# Antibody mutations against PTS galactitol transporter subunit IIB

How does an antibody grip a site that mixes a glycine-rich loop, nonpolar patches and charges of both signs? The loop offers mostly backbone, the patches call for a close fit, and charged groups are costly to bury without partners. This is the problem posed by PTS galactitol transporter subunit IIB from the Terrabacteria group. All structures and outcomes here come from computation, not measurement.

Target sequence: MKTIVVACGGGVATSQTCAVKLADLLEKNGISPSEFRIEAININSMPQYEKVADIYVSICGEGEKEFDLPTFNGVPFITGMGAEEELQKILEEFRK

Starting antibody Fv: VH: QVQLQESGPGLVKPSETLSLTCTVSGFSVTDYLLHWVRQAPGKGLEWLGVIIHRGKAWYNTPFTSRLTISVDTSKNQFSLKLSSVTAADTAVYYCAREDNFSLDHWGQGTLVTVSS VL: EIVLTQSPDFQSVTPKEKVTITCRASQSVDRYLHWYQQKPDQSPKLLIKHASTLESGIPSRFSGSGSGTDFTLTINSLEAEDAATYYCQQSLKWPFTFGQGTKLEIK

Folding the sequences together gives this model.
Amino acid sequence: MKTIVVACGGGVATSQTCAVKLADLLEKNGISPSEFRIEAININSMPQYEKVADIYVSICGEGEKEFDLPTFNGVPFITGMGAEEELQKILEEFRK
Amino acid sequence: QVQLQESGPGLVKPSETLSLTCTVSGFSVTDYLLHWVRQAPGKGLEWLGVIIHRGKAWYNTPFTSRLTISVDTSKNQFSLKLSSVTAADTAVYYCAREDNFSLDHWGQGTLVTVSS
Amino acid sequence: EIVLTQSPDFQSVTPKEKVTITCRASQSVDRYLHWYQQKPDQSPKLLIKHASTLESGIPSRFSGSGSGTDFTLTINSLEAEDAATYYCQQSLKWPFTFGQGTKLEIK
């Protein structure tokens, strides 16, 4: 099971929006819900998750260089534009 | 209580700029995707655009040259400016909050009439 | 952009009857389809989210179904207070789009 953390500098609701779309897309691409957990957080909580997360999805570019994690762009999952391209990058990491 | 309320002039002259502010309470403007939607009298709903907390906005195609959506985090407000208005811009303007892909809370709406 | 077409545009209905309103999308929106109620001189009110999930506080006589391109809003026993205009809306992609609306009146 892999832990994916989605974070935004504003609040949890924006992160949750991204997380919902990402979970839907992972399941549609053959990843069982039992194979991942997505934590939608405010970026200020990210230090609590850095040691337990496997993947970081950044919405606003915050903390991208501060955390030693594979990092991806969350904006496409909110807008619906470019989501497939970013999803493929995440799937490659997830399958490692 | 989650509340949104539009404010601004109800009458705007043709060719001028329509300017509205949405004041929110019960949540922070930085926490949610925030939208503007309008409705011409007797007509359907028309989506204008959206803003996320860092001031990045996306505008519906017909409005890309005239519309600006902005946020003032210190006042917990976000705003709409529509330049070069005509009578076709006469409508009730709504602000709305998106939660998990649906618009779960709407302002009461404000009628803006474009007339000379 | 994704076009949503509702049917019918207008319906006059008898109280306690079942009412069905349809929404067809020009391309799949999966389950990112929502229904709103708008009474005269009021703002829209969220009824159904993600095709079939009833919003908190909405009466159980309302239900939604469908996925992909074809969606239905059902009112199982119409009440007088349900006289309103109903809109579907997709949120799969920006720009968000609305159906043209369905006006329900009471006979």

Numbering is sequential along each chain, and antibody residues are marked heavy or light. Each candidate is built on and compared with the baseline, the best design so far.

## Heavy aspartate 31 to glutamine

What does a longer, neutral side chain do here in CDR-H1?

Predicted affinity holds steady. Heavy Asp31 hydrogen-bonds with target Gly11 and Thr14, whereas glutamine only grazes target Ala13. The salt bridge from heavy Arg54 to target Glu62 also goes, and the contacts do not explain why these losses cost so little.

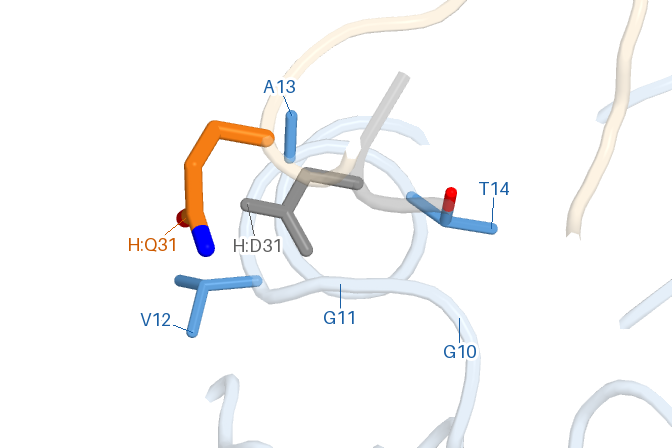
Heavy aspartate 31 to glutamine, with the old side chain gray, the new one orange and target Gly10 through Thr14 blue. Throughout, dashed lines are the polar contacts of just the one model drawn; the text counts only contacts that most of the models share.

## Light tryptophan 94 to methionine

What if a flexible chain replaces this CDR-L3 ring?

Predicted affinity increases greatly, and this becomes the baseline. Methionine keeps the backbone hydrogen bond and packing with target Thr79 but gives up target Ile78, which heavy Ile52 now meets. Heavy Leu33 reaches target Thr17, and light Lys93 reaches target Met81. The slimmer side chain may let neighbouring loops settle closer.

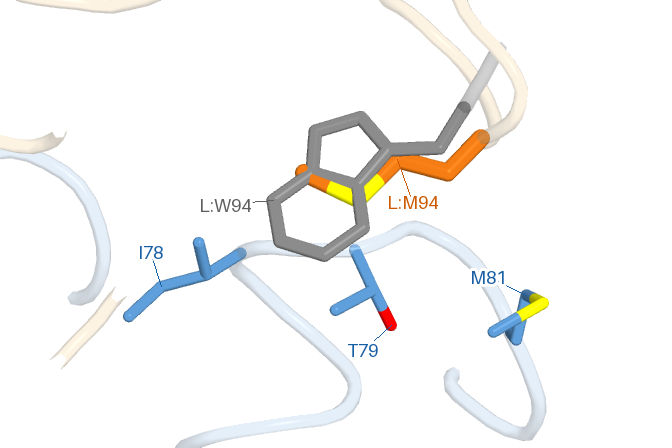
Light tryptophan 94 to methionine, beside target Ile78, Thr79 and Met81.

## Light methionine 94 to serine

How does a small, polar residue fare there?

It scores below the baseline, so methionine stays. Serine keeps the backbone bond to target Thr79 but no longer rests against it, and heavy Ile52 loses target Ile78. The position seems to favor moderate nonpolar bulk.

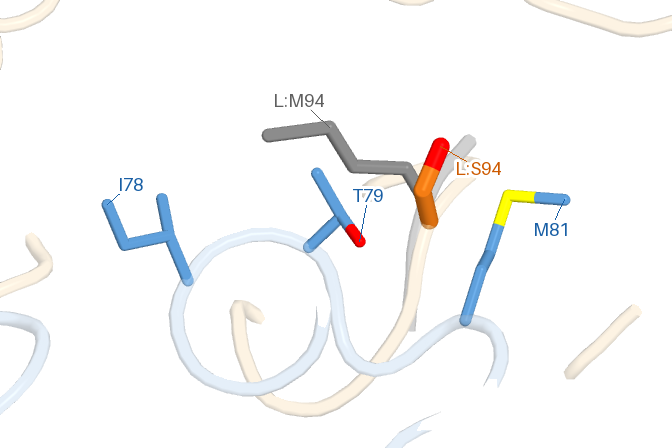
Light methionine 94 to serine, with target Ile78, Thr79 and Met81.

## Light tyrosine 32 to asparagine

What comes of a short amide here in CDR-L1?

Predicted affinity decreases sharply. Tyrosine lies against target Lys21 and hydrogen-bonds to target Asp24. With asparagine, the antibody cannot be placed reliably, so new contacts are unknown. The ring may be an anchor.

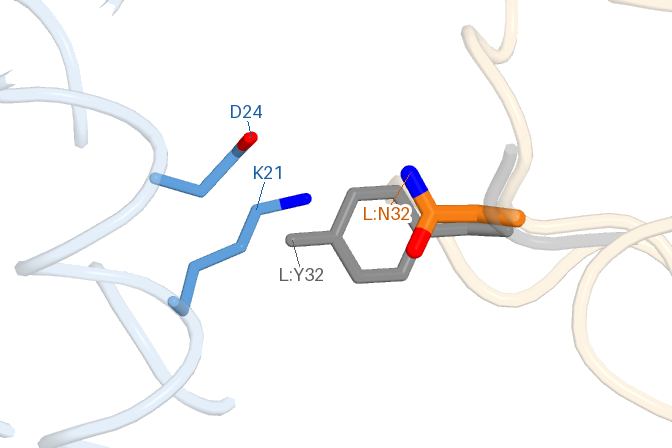
Light tyrosine 32 to asparagine, with target Lys21 and Asp24.

## Heavy aspartate 31 to serine

Does a hydroxyl in place of this CDR-H1 acid matter?

The candidate scores level with the baseline. Aspartate by now only brushes the target's glycine-rich loop and adjoining helix. Serine adds a backbone hydrogen bond with target Gly10, without evident benefit.

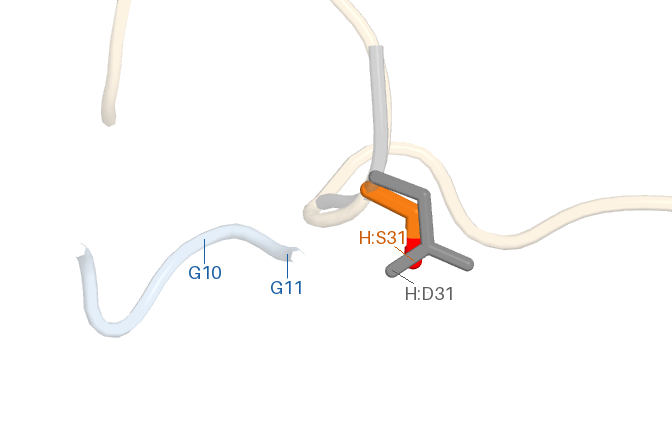
Heavy aspartate 31 to serine, near target Gly10 and Gly11.

## Light leucine 92 to aspartate

What happens when this CDR-L3 position turns acidic?

Predicted affinity increases, and the mutation is kept. The backbone hydrogen bond to target Lys21 remains, joined by a salt bridge, while several heavy-chain contacts shift. A polar residue may suit the lysine's surroundings better than leucine, though this comparison cannot separate polarity from charge.

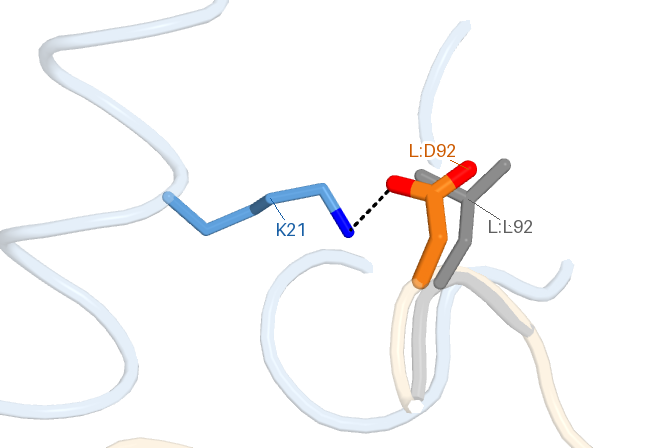
Light leucine 92 to aspartate, beside target Lys21.

## Light aspartate 92 to glutamate

And if the acid is one carbon longer?

Predicted affinity is essentially unchanged, and aspartate stays. Both acids make the same backbone bond and salt bridge with target Lys21, suggesting that exact reach matters little.

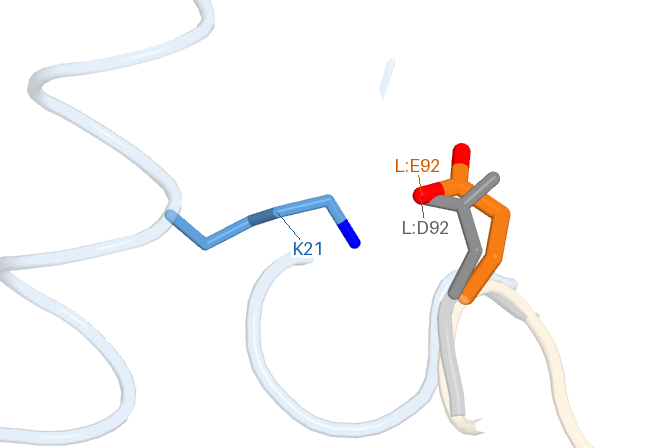
Light aspartate 92 to glutamate, beside target Lys21.

## Heavy leucine 33 to phenylalanine

How does an aromatic ring do at this CDR-H1 position?

It scores below the baseline. Leucine touches target Thr14, and phenylalanine adds target Thr17 and Ile78. However, heavy Phe101 loses target Ile78 and heavy Arg54 loses target Cys60, so the ring may gain its contacts by displacing other side chains.

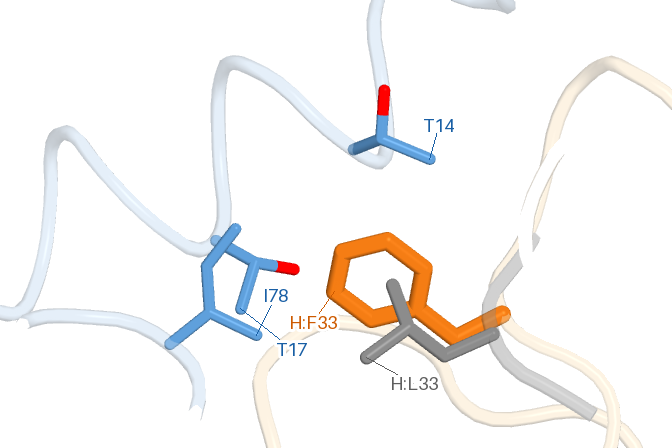
Heavy leucine 33 to phenylalanine, with target Thr14, Thr17 and Ile78.

## Heavy tyrosine 32 to glycine and heavy asparagine 100 to glutamine

What if CDR-H1 sheds a ring while a CDR-H3 amide lengthens?

The pair scores above the baseline, and both are carried forward. Glycine retains little of tyrosine's contact with target Ala13, while glutamine sits against target Val20, which asparagine only skims. Heavy Asp31 gains hydrogen bonds to the backbone of target Val12 and Ala13. A more pliable loop and a longer reach could each help, but neither mutation is tested alone.

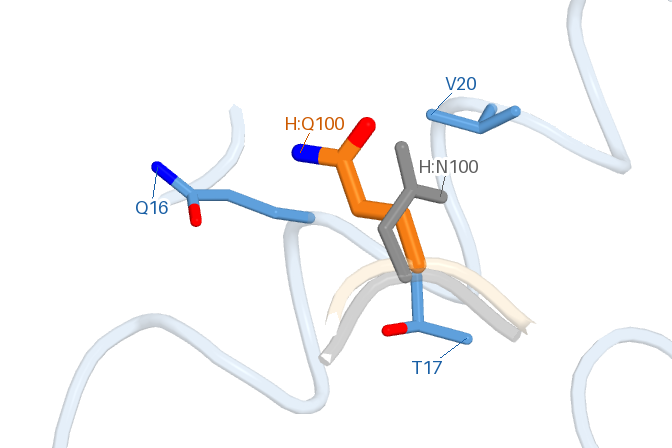
Heavy asparagine 100 to glutamine, with target Gln16, Thr17 and Val20.

## Light aspartate 92 to serine

What follows when this CDR-L3 residue is polar but uncharged?

Predicted affinity stays about the same, and the baseline keeps aspartate. Serine loses the salt bridge to target Lys21 but preserves the backbone bond. The earlier gain therefore probably owes more to replacing leucine with something polar than to pairing charges.

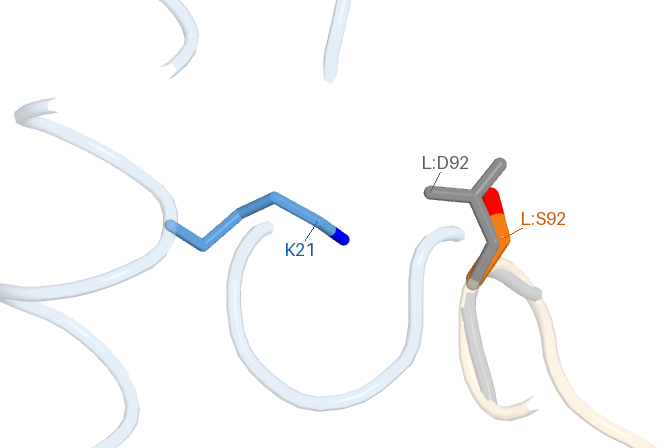
Light aspartate 92 to serine, beside target Lys21.

## Light tyrosine 32 to glutamine

How does a longer amide fare at this CDR-L1 position?

It scores far below the baseline. No dependable bound arrangement emerges to compare with tyrosine's contacts at target Lys21 and Asp24. Glutamine can form hydrogen bonds, so that ability alone seems insufficient.

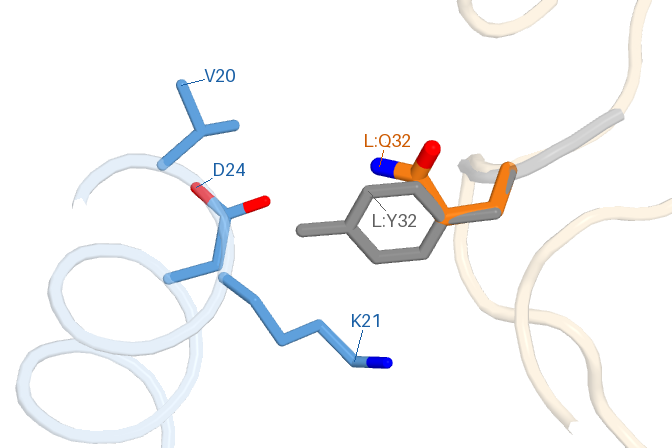
Light tyrosine 32 to glutamine, overlaid on the earlier design's pose with target Val20, Lys21 and Asp24.

## Heavy isoleucine 52 to valine and light arginine 31 to leucine

What results from trimming a CDR-H2 side chain and removing a CDR-L1 charge?

Predicted affinity decreases. Heavy position 52 makes only glancing contact either way. Light Arg31 forms a salt bridge with target Asp24, whereas leucine finds no lasting partner, and light Asp30 now lies near that like-charged acid. Electrostatics is a plausible cause, but the two mutations are not separated.

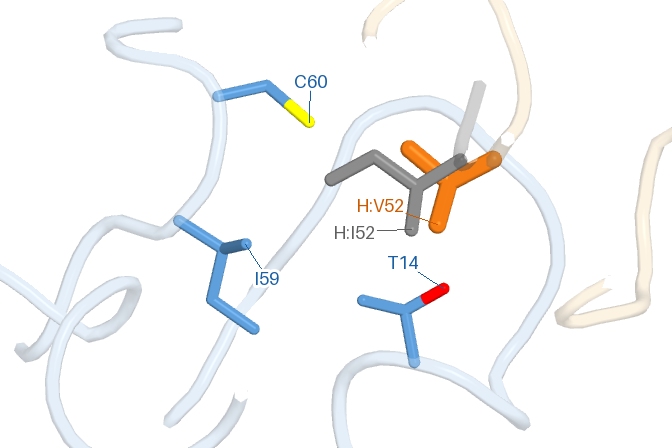
Heavy isoleucine 52 to valine, with target Thr14, Ile59 and Cys60.

## Light arginine 31 to asparagine and light tyrosine 32 to glutamine

What do two adjacent amides do in CDR-L1?

Predicted affinity decreases steeply. The original residues both engage target Asp24, and tyrosine also covers target Lys21; the candidate's placement is too uncertain to assign contacts. Glutamine alone already causes a large drop, so asparagine's share is unknown.

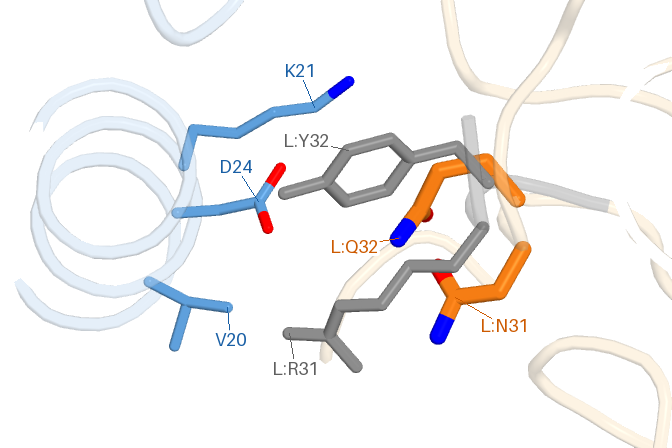
Light arginine 31 to asparagine and light tyrosine 32 to glutamine, with target Val20, Lys21 and Asp24.

## Heavy tryptophan 58 to leucine

What if this nonpolar CDR-H2 residue shrinks?

The candidate roughly ties, so tryptophan stays. Its packing against target Val75 and Thr79 gives way to leucine's against target Thr79 and Met81. Other heavy-chain contacts also rearrange, and the gains and losses apparently balance.

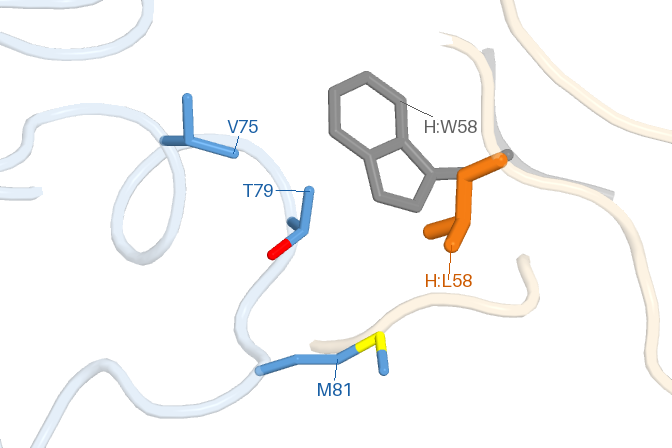
Heavy tryptophan 58 to leucine, with target Val75, Thr79 and Met81.

## Light tyrosine 32 to phenylalanine

What does removing just the hydroxyl do?

Predicted affinity hardly moves, and tyrosine is retained. Phenylalanine loses the hydrogen bond to target Asp24 but lies against target Val20 and Lys21. Set beside the amides, this points to the ring as the important part, plausibly because it covers lysine's hydrocarbon stem.

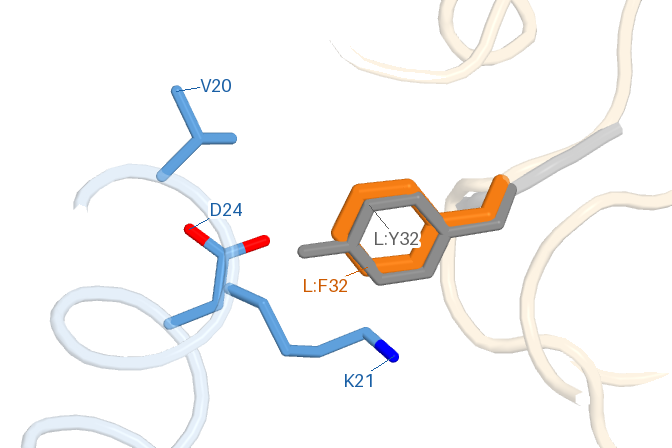
Light tyrosine 32 to phenylalanine, with target Val20, Lys21 and Asp24.

## Heavy leucine 33 to serine

How does a small, polar side chain do here in CDR-H1?

It scores below the baseline. Leucine now rests on target Ala13, while serine makes no consistent contact, and heavy Phe101 loses target Val20. With phenylalanine also lower, a medium-sized nonpolar residue appears to fit best.

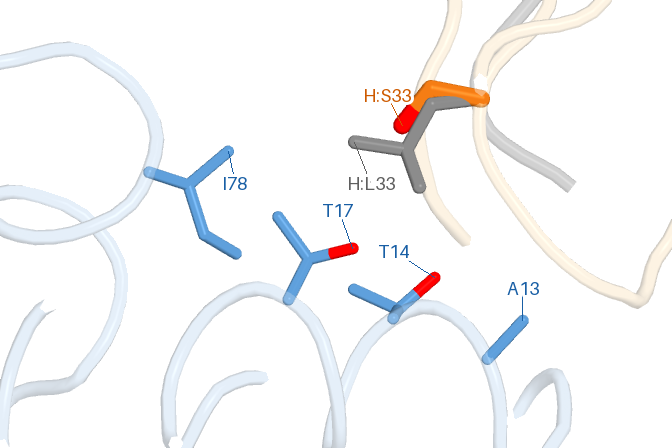
Heavy leucine 33 to serine, with target Ala13, Thr14, Thr17 and Ile78.

## Light aspartate 30 to histidine

What if an imidazole ring replaces this CDR-L1 acid?

There is no clear change in predicted affinity, and aspartate stays. Histidine trades the salt bridge with target Lys28 for packing against it, so that charge pair seems replaceable.

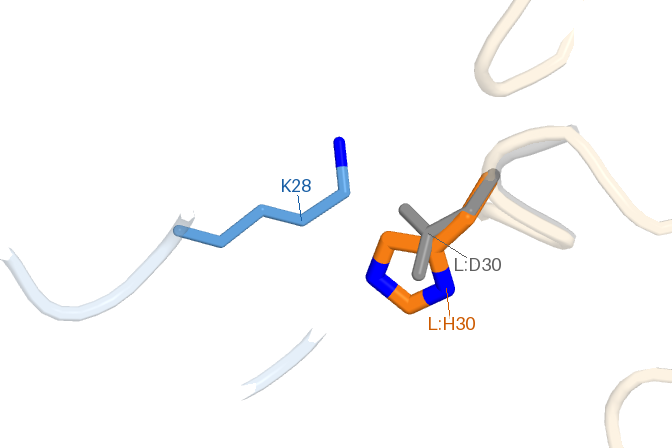
Light aspartate 30 to histidine, beside target Lys28.

## The best design and what the target wants

The best design combines light Met94, light Asp92, heavy Gly32 and heavy Gln100. Its predicted affinity is far above that of the start, and its interface is modelled with confidence.

Its sequence: VH: QVQLQESGPGLVKPSETLSLTCTVSGFSVTDGLLHWVRQAPGKGLEWLGVIIHRGKAWYNTPFTSRLTISVDTSKNQFSLKLSSVTAADTAVYYCAREDQFSLDHWGQGTLVTVSS VL: EIVLTQSPDFQSVTPKEKVTITCRASQSVDRYLHWYQQKPDQSPKLLIKHASTLESGIPSRFSGSGSGTDFTLTINSLEAEDAATYYCQQSDKMPFTFGQGTKLEIK

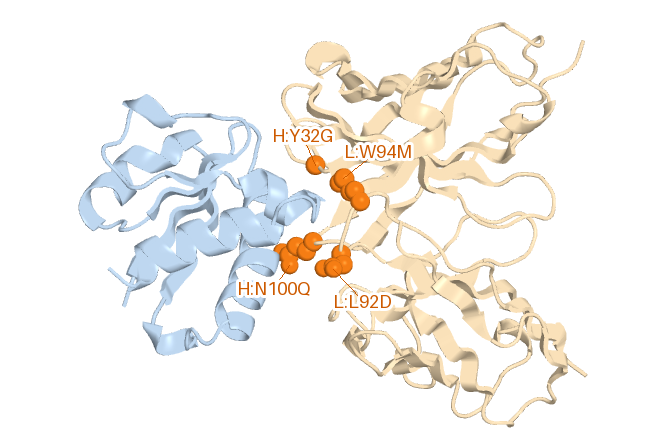
The whole complex, with the target pale blue, the antibody pale orange and side chains that differ from the start as orange spheres.

The predictions most strongly favor an aromatic ring at light 32, against target Lys21, and methionine at light 94, against target Thr79. They prefer a polar residue at light 92, charged or not, and leucine at heavy 33. Heavy Gly32 and Gln100 are favored as a pair, and light Arg31 is probably worth keeping opposite target Asp24.

Heavy Phe101 spans target Thr17, Val20, Lys21 and Ile78, while heavy His53 and Arg54 engage target Glu62, but none of these is varied. Heavy 31, heavy 58 and light 30 tolerate the substitutions tried.

The predictions argue against amides at light 32, leucine at light 92, and either serine or a bulky aromatic at light 94 and heavy 33. On this site, they tend to reward a well-sized packing side chain more than an extra hydrogen bond or salt bridge.